Interviewer: Which surface does this 75-residue minibinder cover on its target, a bacterial cupin?

The target sequence: MATHFTVPHAHFTTGMSVYPVGEGAPMHKHNCDEQVTLLEGTGECEIGGVITPLAYLDSTYIPAGIFHCFRNMGTTPMRILWVYDTVRVTRTFAADGIEVEHLSPADLMGNALSQ

The starting binder: GDDDEDYGEPYEFSVRFDSPEQAAAVLEFLEEFARENPGAVLEYAFGDGGEFYVRTNFRELLEFLRENFPDAEIR

A model of the two together, with the target as the first chain:
């Protein structure tokens, strides 16, 4: 496993999200390109207004500035692996247009703002 | 369902590991947690500066990590 201990000056960010049935991230965009791969469960993505179902190992490419979301429309938890092509990633939520640094206290409010 | 008290507003924290072995153990713990709690939102990422970020809506996850990994620096 490559971690921060073995690659201290990484040029990209990787992470994992596990969403319960009926959950997902609200519609948002990033300052960078993103690849998302489904590793467990099923779901769908909406990228630039186009809705596509996702199954095991389906991968998506999302250019910087394109609004997207991922939704668990299945019956079990959905796991996605994501990669951003930069280390300082931002998120701009469609609901309020506010750009925040990803994985920061302000980023937590995306779900609260979508109520 | 009936366990609404287990869930709250999303929150995040970071972990600094002492070793790659500790990092692997924490990841295994998070994977088991996700399997045992299919109603939880769980996200984690390797961030800038050697931090491992975790975000969840499960109220007790931070406490569980501190209890099981007392040597990890959790902020």
């Amino acid at each position: 496993m490559a971690t921060h201990f073995t690659v201290p000056h990484a040029h990209f960010t990787t992470g994992m999200s596990v969403y319960p049935v009926g959950e997902g991230a609200p519609m948002h965009k990033h300052n960078c390109d993103e690849q998302v791969t489904l590793l467990e469960g099923t779901g769908e993505c909406e990228i630039g207004g186009v809705i596509t179902p996702l199954a095991y190992l389906d991968s998506t490419y999302i250019p910087a500035g394109i609004f997207h979301c991922f939704r668990n429309m299945g019956t079990t938890p959905m796991r996605i692996l994501w990669v951003y092509d930069t280390v300082r990633v931002t998120r701009t939520f469609a609901a309020d247009g506010i750009e925040v640094e990803h994985l920061s206290p302000a980023d937590l409010m995306g779900n609260a703002l979508s109520q | 369902g009936d366990d609404d008290e287990d869930y709250g507003e999303p929150y995040e924290f970071s972990v600094r590991f002492d070793s790659p072995e500790q990092a692997a153990a924490v990841l295994e713990f998070l994977e088991e947690f996700a399997r045992e709690n299919p109603g939880a939102v769980l996200e984690y990422a390797f961030g800038d500066g050697g931090e491992f970020y975790v975000r969840t809506n499960f109220r007790e996850l931070l406490e569980f990590l501190r209890e099981n990994f007392p040597d990890a620096e959790i902020r």

Designer: It covers the edge of a sheet, pairing its backbone with target Thr14, Met16 and Val18. It also reaches target Phe5 in a helix and the loop around target Leu103. The structures and binding outcomes here are all computer predictions, not measurements.

Interviewer: What does the binder mutation p.Glu43Gln do?

Designer: Glu43, in the binder's second strand, hydrogen-bonds to target Ser17 and rests against Tyr19. The mutation is predicted to impair binding. Glutamine hydrogen-bonds to both residues, so losing the charge may be the cost, though binder Phe46 also leaves target His4.

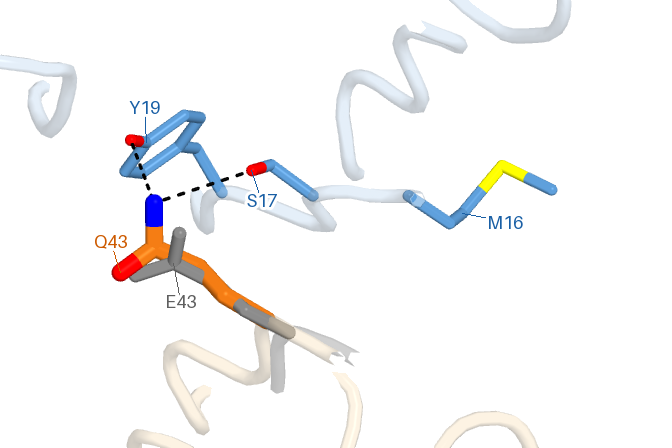
The p.Glu43Gln site, with the old side chain gray, the new one orange, and target Met16, Ser17 and Tyr19 blue. Dashes in these pictures mark polar contacts in a single prediction; only those that persist from model to model count as bonds in the text.

Interviewer: And p.Asp18Val?

Designer: Asp18 sits in a binder loop without lasting target contact. Predicted binding is essentially unchanged, probably because valine finds no partner either.

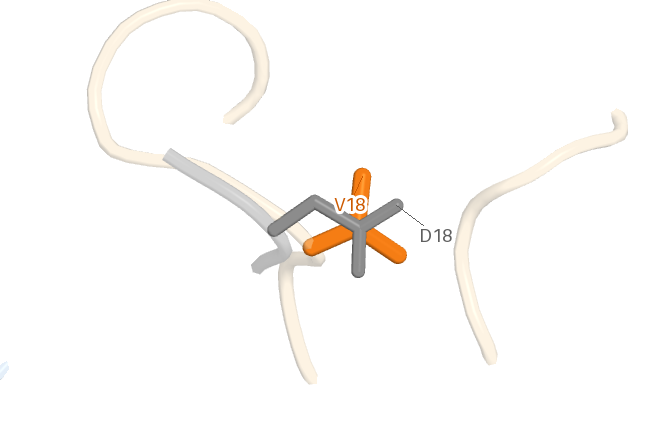
The p.Asp18Val site, with no target residue near enough to draw.

Interviewer: What about p.Glu12Val?

Designer: Glu12, in the binder's first strand, lies against target Ser104 and Leu108. This design is a better predicted binder and becomes the parent sequence. Valine keeps only the Ser104 contact, but binder Val41 gains target Asn111, and binder Arg55 hydrogen-bonds to the backbone of target Asp107. A smaller, uncharged residue may let that target loop settle closer.

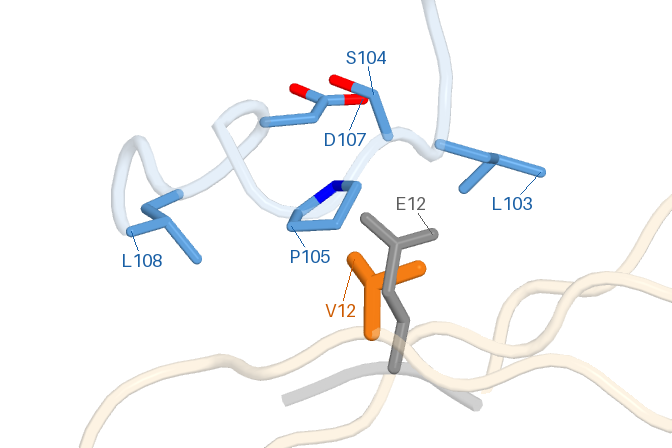
The p.Glu12Val site beside target Leu103, Ser104, Pro105, Asp107 and Leu108.

Interviewer: How does p.Arg55Ile fare?

Designer: Arg55, in the binder's third strand, sits near the like-charged target Arg91, touches Leu103, and hydrogen-bonds to Asn111 and the backbone of Asp107 and Met109. The result is a poorer predicted binder. Isoleucine touches target Leu103 and Leu108, and the binder shifts position. The lost hydrogen bonds apparently outweigh any relief from repulsion.

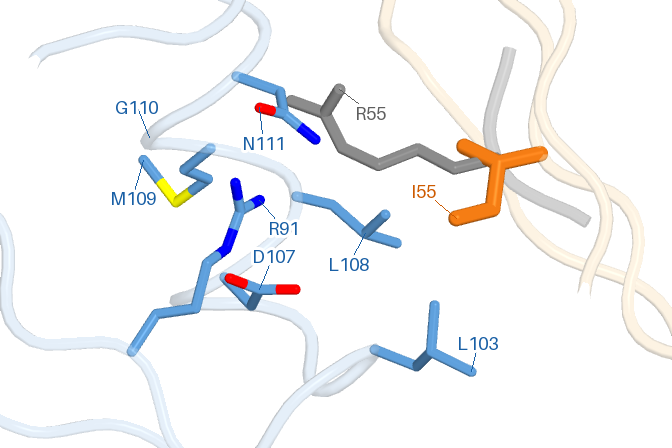
The p.Arg55Ile site with target Arg91, Leu103 and Asp107 through Asn111.

Interviewer: And p.Ala40Val?

Designer: Ala40, in a binder loop, only grazes target Val18 and Pro20. The prediction stays about level. Valine also brushes target Tyr19, presumably too lightly to matter.

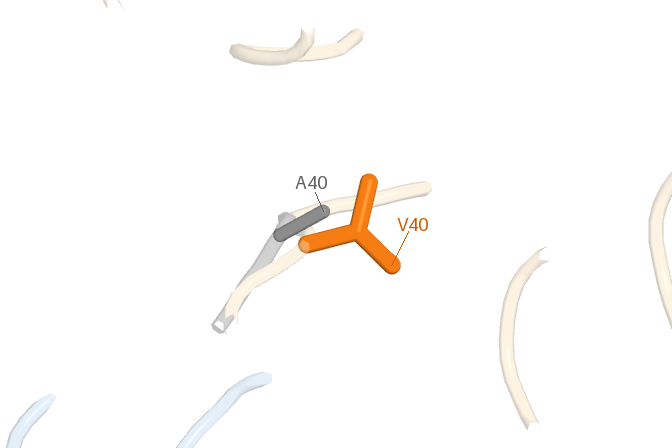
The p.Ala40Val site, with no target residue close enough to show.

Interviewer: What happens with p.Glu43Phe?

Designer: In the parent sequence, Glu43 now hydrogen-bonds to both target Ser17 and Tyr19. Phenylalanine is predicted to impair binding severely. No reliable bound arrangement emerges, perhaps because a bulky ring cannot satisfy those hydroxyl groups.

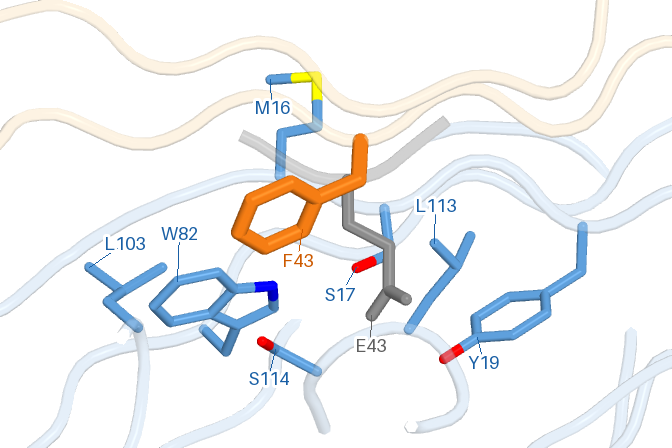
The p.Glu43Phe site with target Ser17, Tyr19, Trp82 and Leu103.

Interviewer: And p.Glu43Met?

Designer: Replacing the same partner of target Ser17 and Tyr19 gives a poorer predicted binder. Methionine lies against target Ser17, Trp82 and Leu103, but nonpolar contact seems an inadequate substitute for glutamate's charged hydrogen bonds.

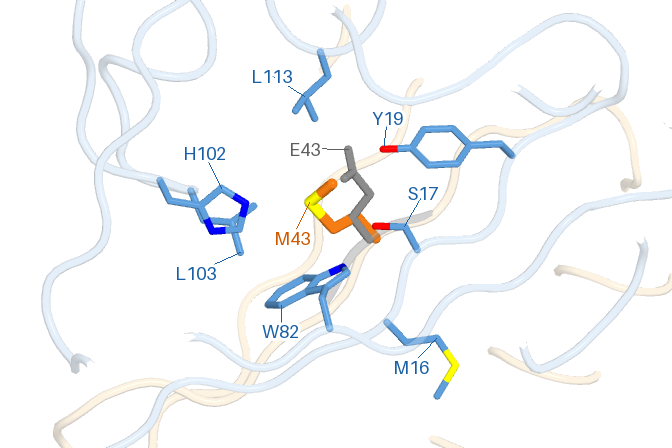
The p.Glu43Met site among target Ser17, Tyr19, Trp82 and Leu103.

Interviewer: What does p.Ala45Asn do?

Designer: Ala45, in the binder's second strand, touches target Trp82. The mutation is predicted to improve binding greatly and joins Val12 in the parent sequence. Asparagine reaches both target Trp82 and Leu103. Binder Ala34 and Phe46 gain contact with target Val18 and Thr14, respectively, while target Arg79 trades a salt bridge with binder Glu31 for a hydrogen bond with binder Tyr44. The larger side chain may fill spare room and seat the strand better.

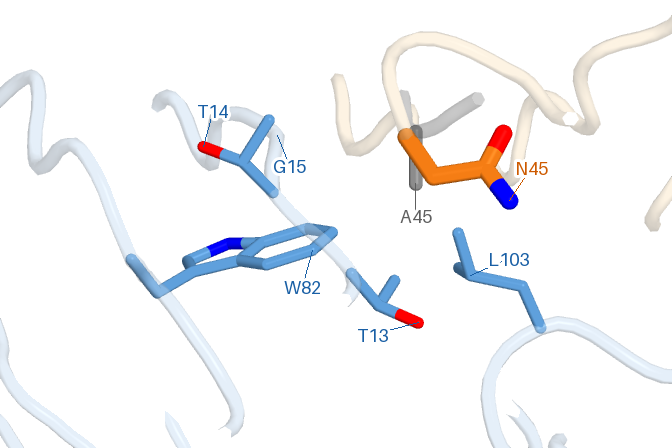
The p.Ala45Asn site with target Thr13, Thr14, Gly15, Trp82 and Leu103.

Interviewer: How about p.Val41Ile?

Designer: Val41, in a binder loop, nestles among target Tyr19, Pro20, Glu23 and Asn111. This design is a far poorer predicted binder. Isoleucine loses those contacts and merely skims target Val18, suggesting that the niche cannot take an extra carbon.

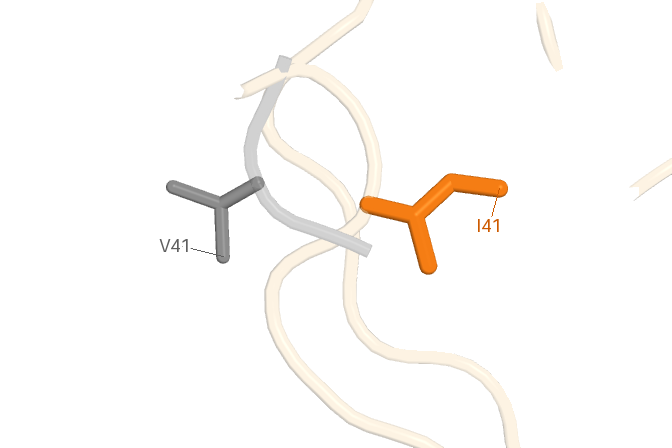
The p.Val41Ile site, with the old binder overlaid on the new pose and no target residue near enough to draw.

Interviewer: And p.Gly8Asn?

Designer: Gly8, in a binder loop, has no regular target partner. Predicted binding holds about steady, likely because asparagine also stays out of the interface.

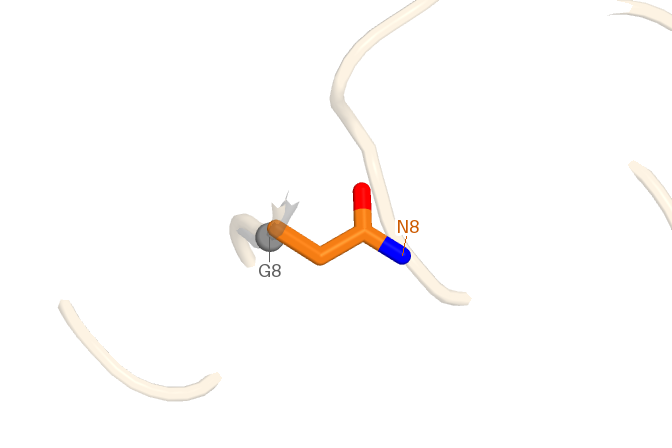
The p.Gly8Asn site, with no target residue within drawing range.

Interviewer: What comes of p.Arg55His?

Designer: Binder Arg55 still hydrogen-bonds to target Asp107, Met109 and Asn111. Histidine is predicted to impair binding. It meets target Leu103, Leu108 and Leu113 but, like isoleucine, makes none of those bonds. Arginine's reach and multiple donors probably suit this loop.

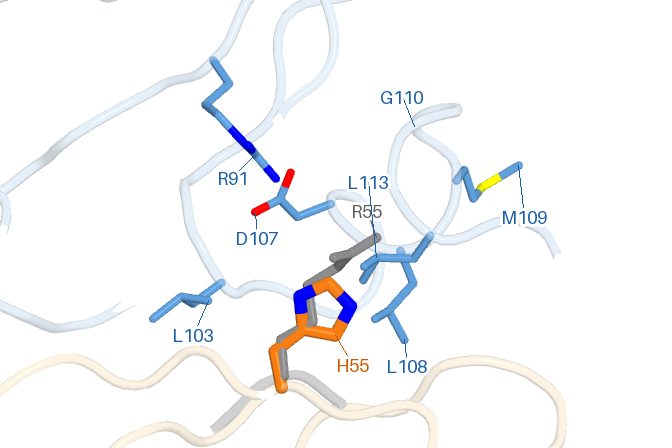
The p.Arg55His site with target Arg91, Leu103, Asp107, Leu108, Met109 and Leu113.

Interviewer: And p.Asp48Lys?

Designer: Asp48, in a binder loop, lightly brushes target His9 and Ala10. The design is a comparable predicted binder, so aspartate stays. Lysine hydrogen-bonds to target Thr13 and the Val87 backbone. However, target Arg79 loses its bond to binder Tyr44 and now has the positive binder Arg35 nearby, which may cancel the gain.

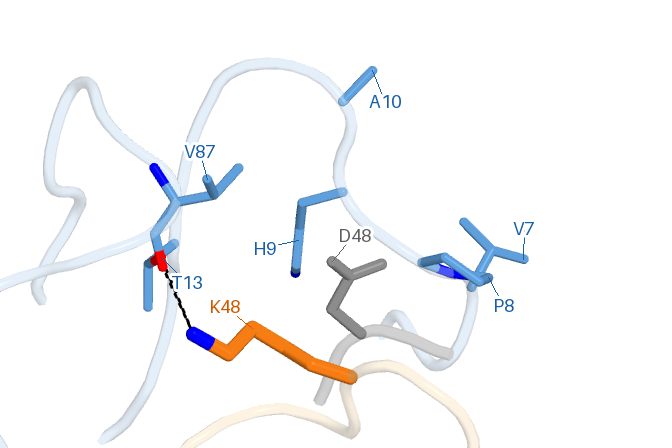
The p.Asp48Lys site near target His9, Ala10, Thr13 and Val87.

Interviewer: What about p.Leu42Asn?

Designer: Leu42, in the binder's second strand, pairs backbone to backbone with target Val18. A much poorer predicted binder results. Asparagine keeps that pairing, touches target Gly110 and hydrogen-bonds to Asn111, and binder Glu43 gains bonds too. Yet binder Val12, Ala34 and Pro38 lose target Leu103, Val18 and Pro77, respectively. The new polar contacts may come at the expense of wider packing.

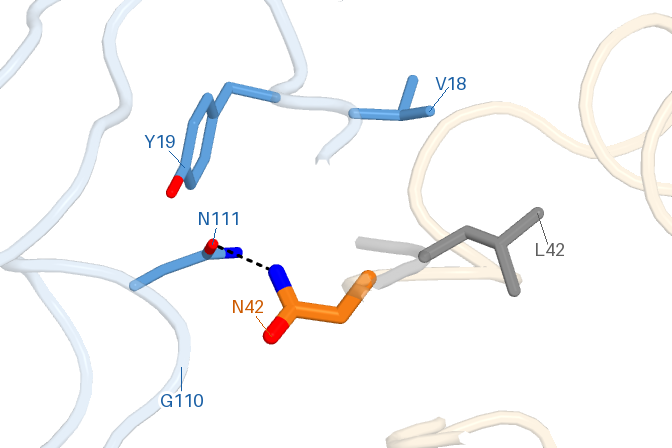
The p.Leu42Asn site with target Val18, Tyr19, Gly110 and Asn111.

Interviewer: And p.Phe17Tyr?

Designer: Phe17, in a binder loop, leans on target Phe5. There is little change in predicted binding. Tyrosine keeps that contact, so either aromatic ring seems to serve.

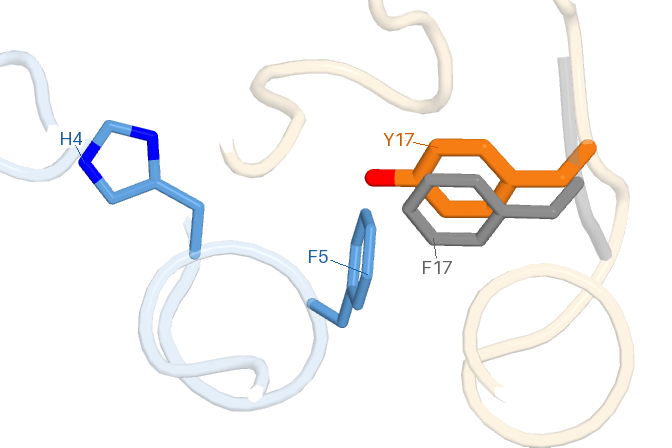
The p.Phe17Tyr site beside target His4 and Phe5.

Interviewer: How does p.Glu43Pro turn out?

Designer: It replaces the glutamate bonded to target Ser17 and Tyr19, and is predicted to impair binding sharply. No dependable placement is found. Proline lacks both the carboxylate and a backbone amide hydrogen, and may distort the pairing strand.

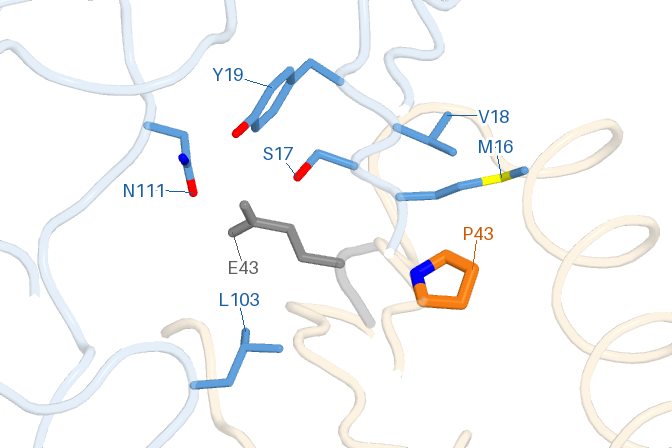
The p.Glu43Pro variant laid onto the earlier pose, with target Met16 through Tyr19, Leu103 and Asn111.

Interviewer: And p.Gly50Met?

Designer: Gly50, in a binder loop, scarcely reaches target Phe5. Methionine makes a poorer predicted binder. It does rest against Phe5, so the contacts don't explain the decline; the loop may need glycine's flexibility.

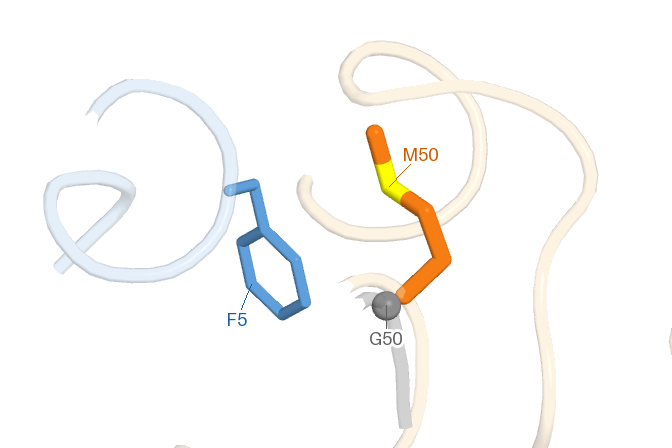
The p.Gly50Met site beside target Phe5.

Interviewer: Which design comes out best overall?

Designer: The one carrying p.Glu12Val + p.Ala45Asn, a far better predicted binder than the start, with a confidently modelled interface.

Its sequence: GDDDEDYGEPYVFSVRFDSPEQAAAVLEFLEEFARENPGAVLEYNFGDGGEFYVRTNFRELLEFLRENFPDAEIR

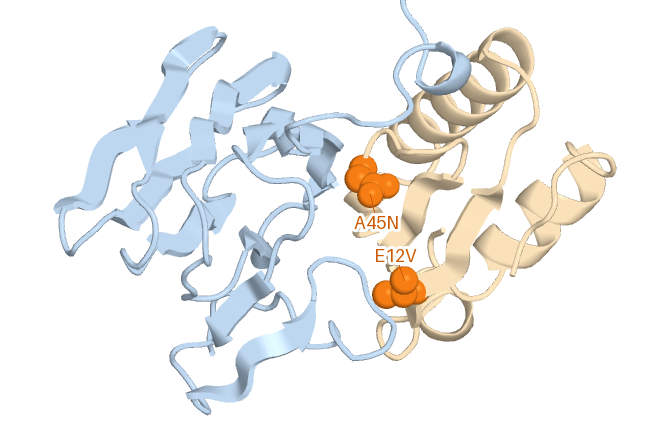
The whole final complex, with the target pale blue, the binder pale orange and the p.Glu12Val + p.Ala45Asn side chains as orange spheres.

Interviewer: So what does this target want from a binder?

Designer: The predictions favor backbone pairing of binder Leu42, Tyr44 and Phe46 with target Val18, Met16 and Thr14. Along that binder stretch, they prefer compact valine at 41, leucine at 42, glutamate at 43 for target Ser17 and Tyr19, and asparagine over alanine at 45 for target Trp82 and Leu103. The target loop beyond Leu103 appears to suit valine at binder position 12 and a long hydrogen-bond donor, arginine, at 55. Target Phe5 accepts either phenylalanine or tyrosine at binder position 17.

In the binder, the predictions disfavor extra bulk at 41 or 50, asparagine at 42, uncharged replacements at 43, and shorter side chains at 55. Added contacts alone are no guarantee of better predicted binding, especially when existing ones are lost.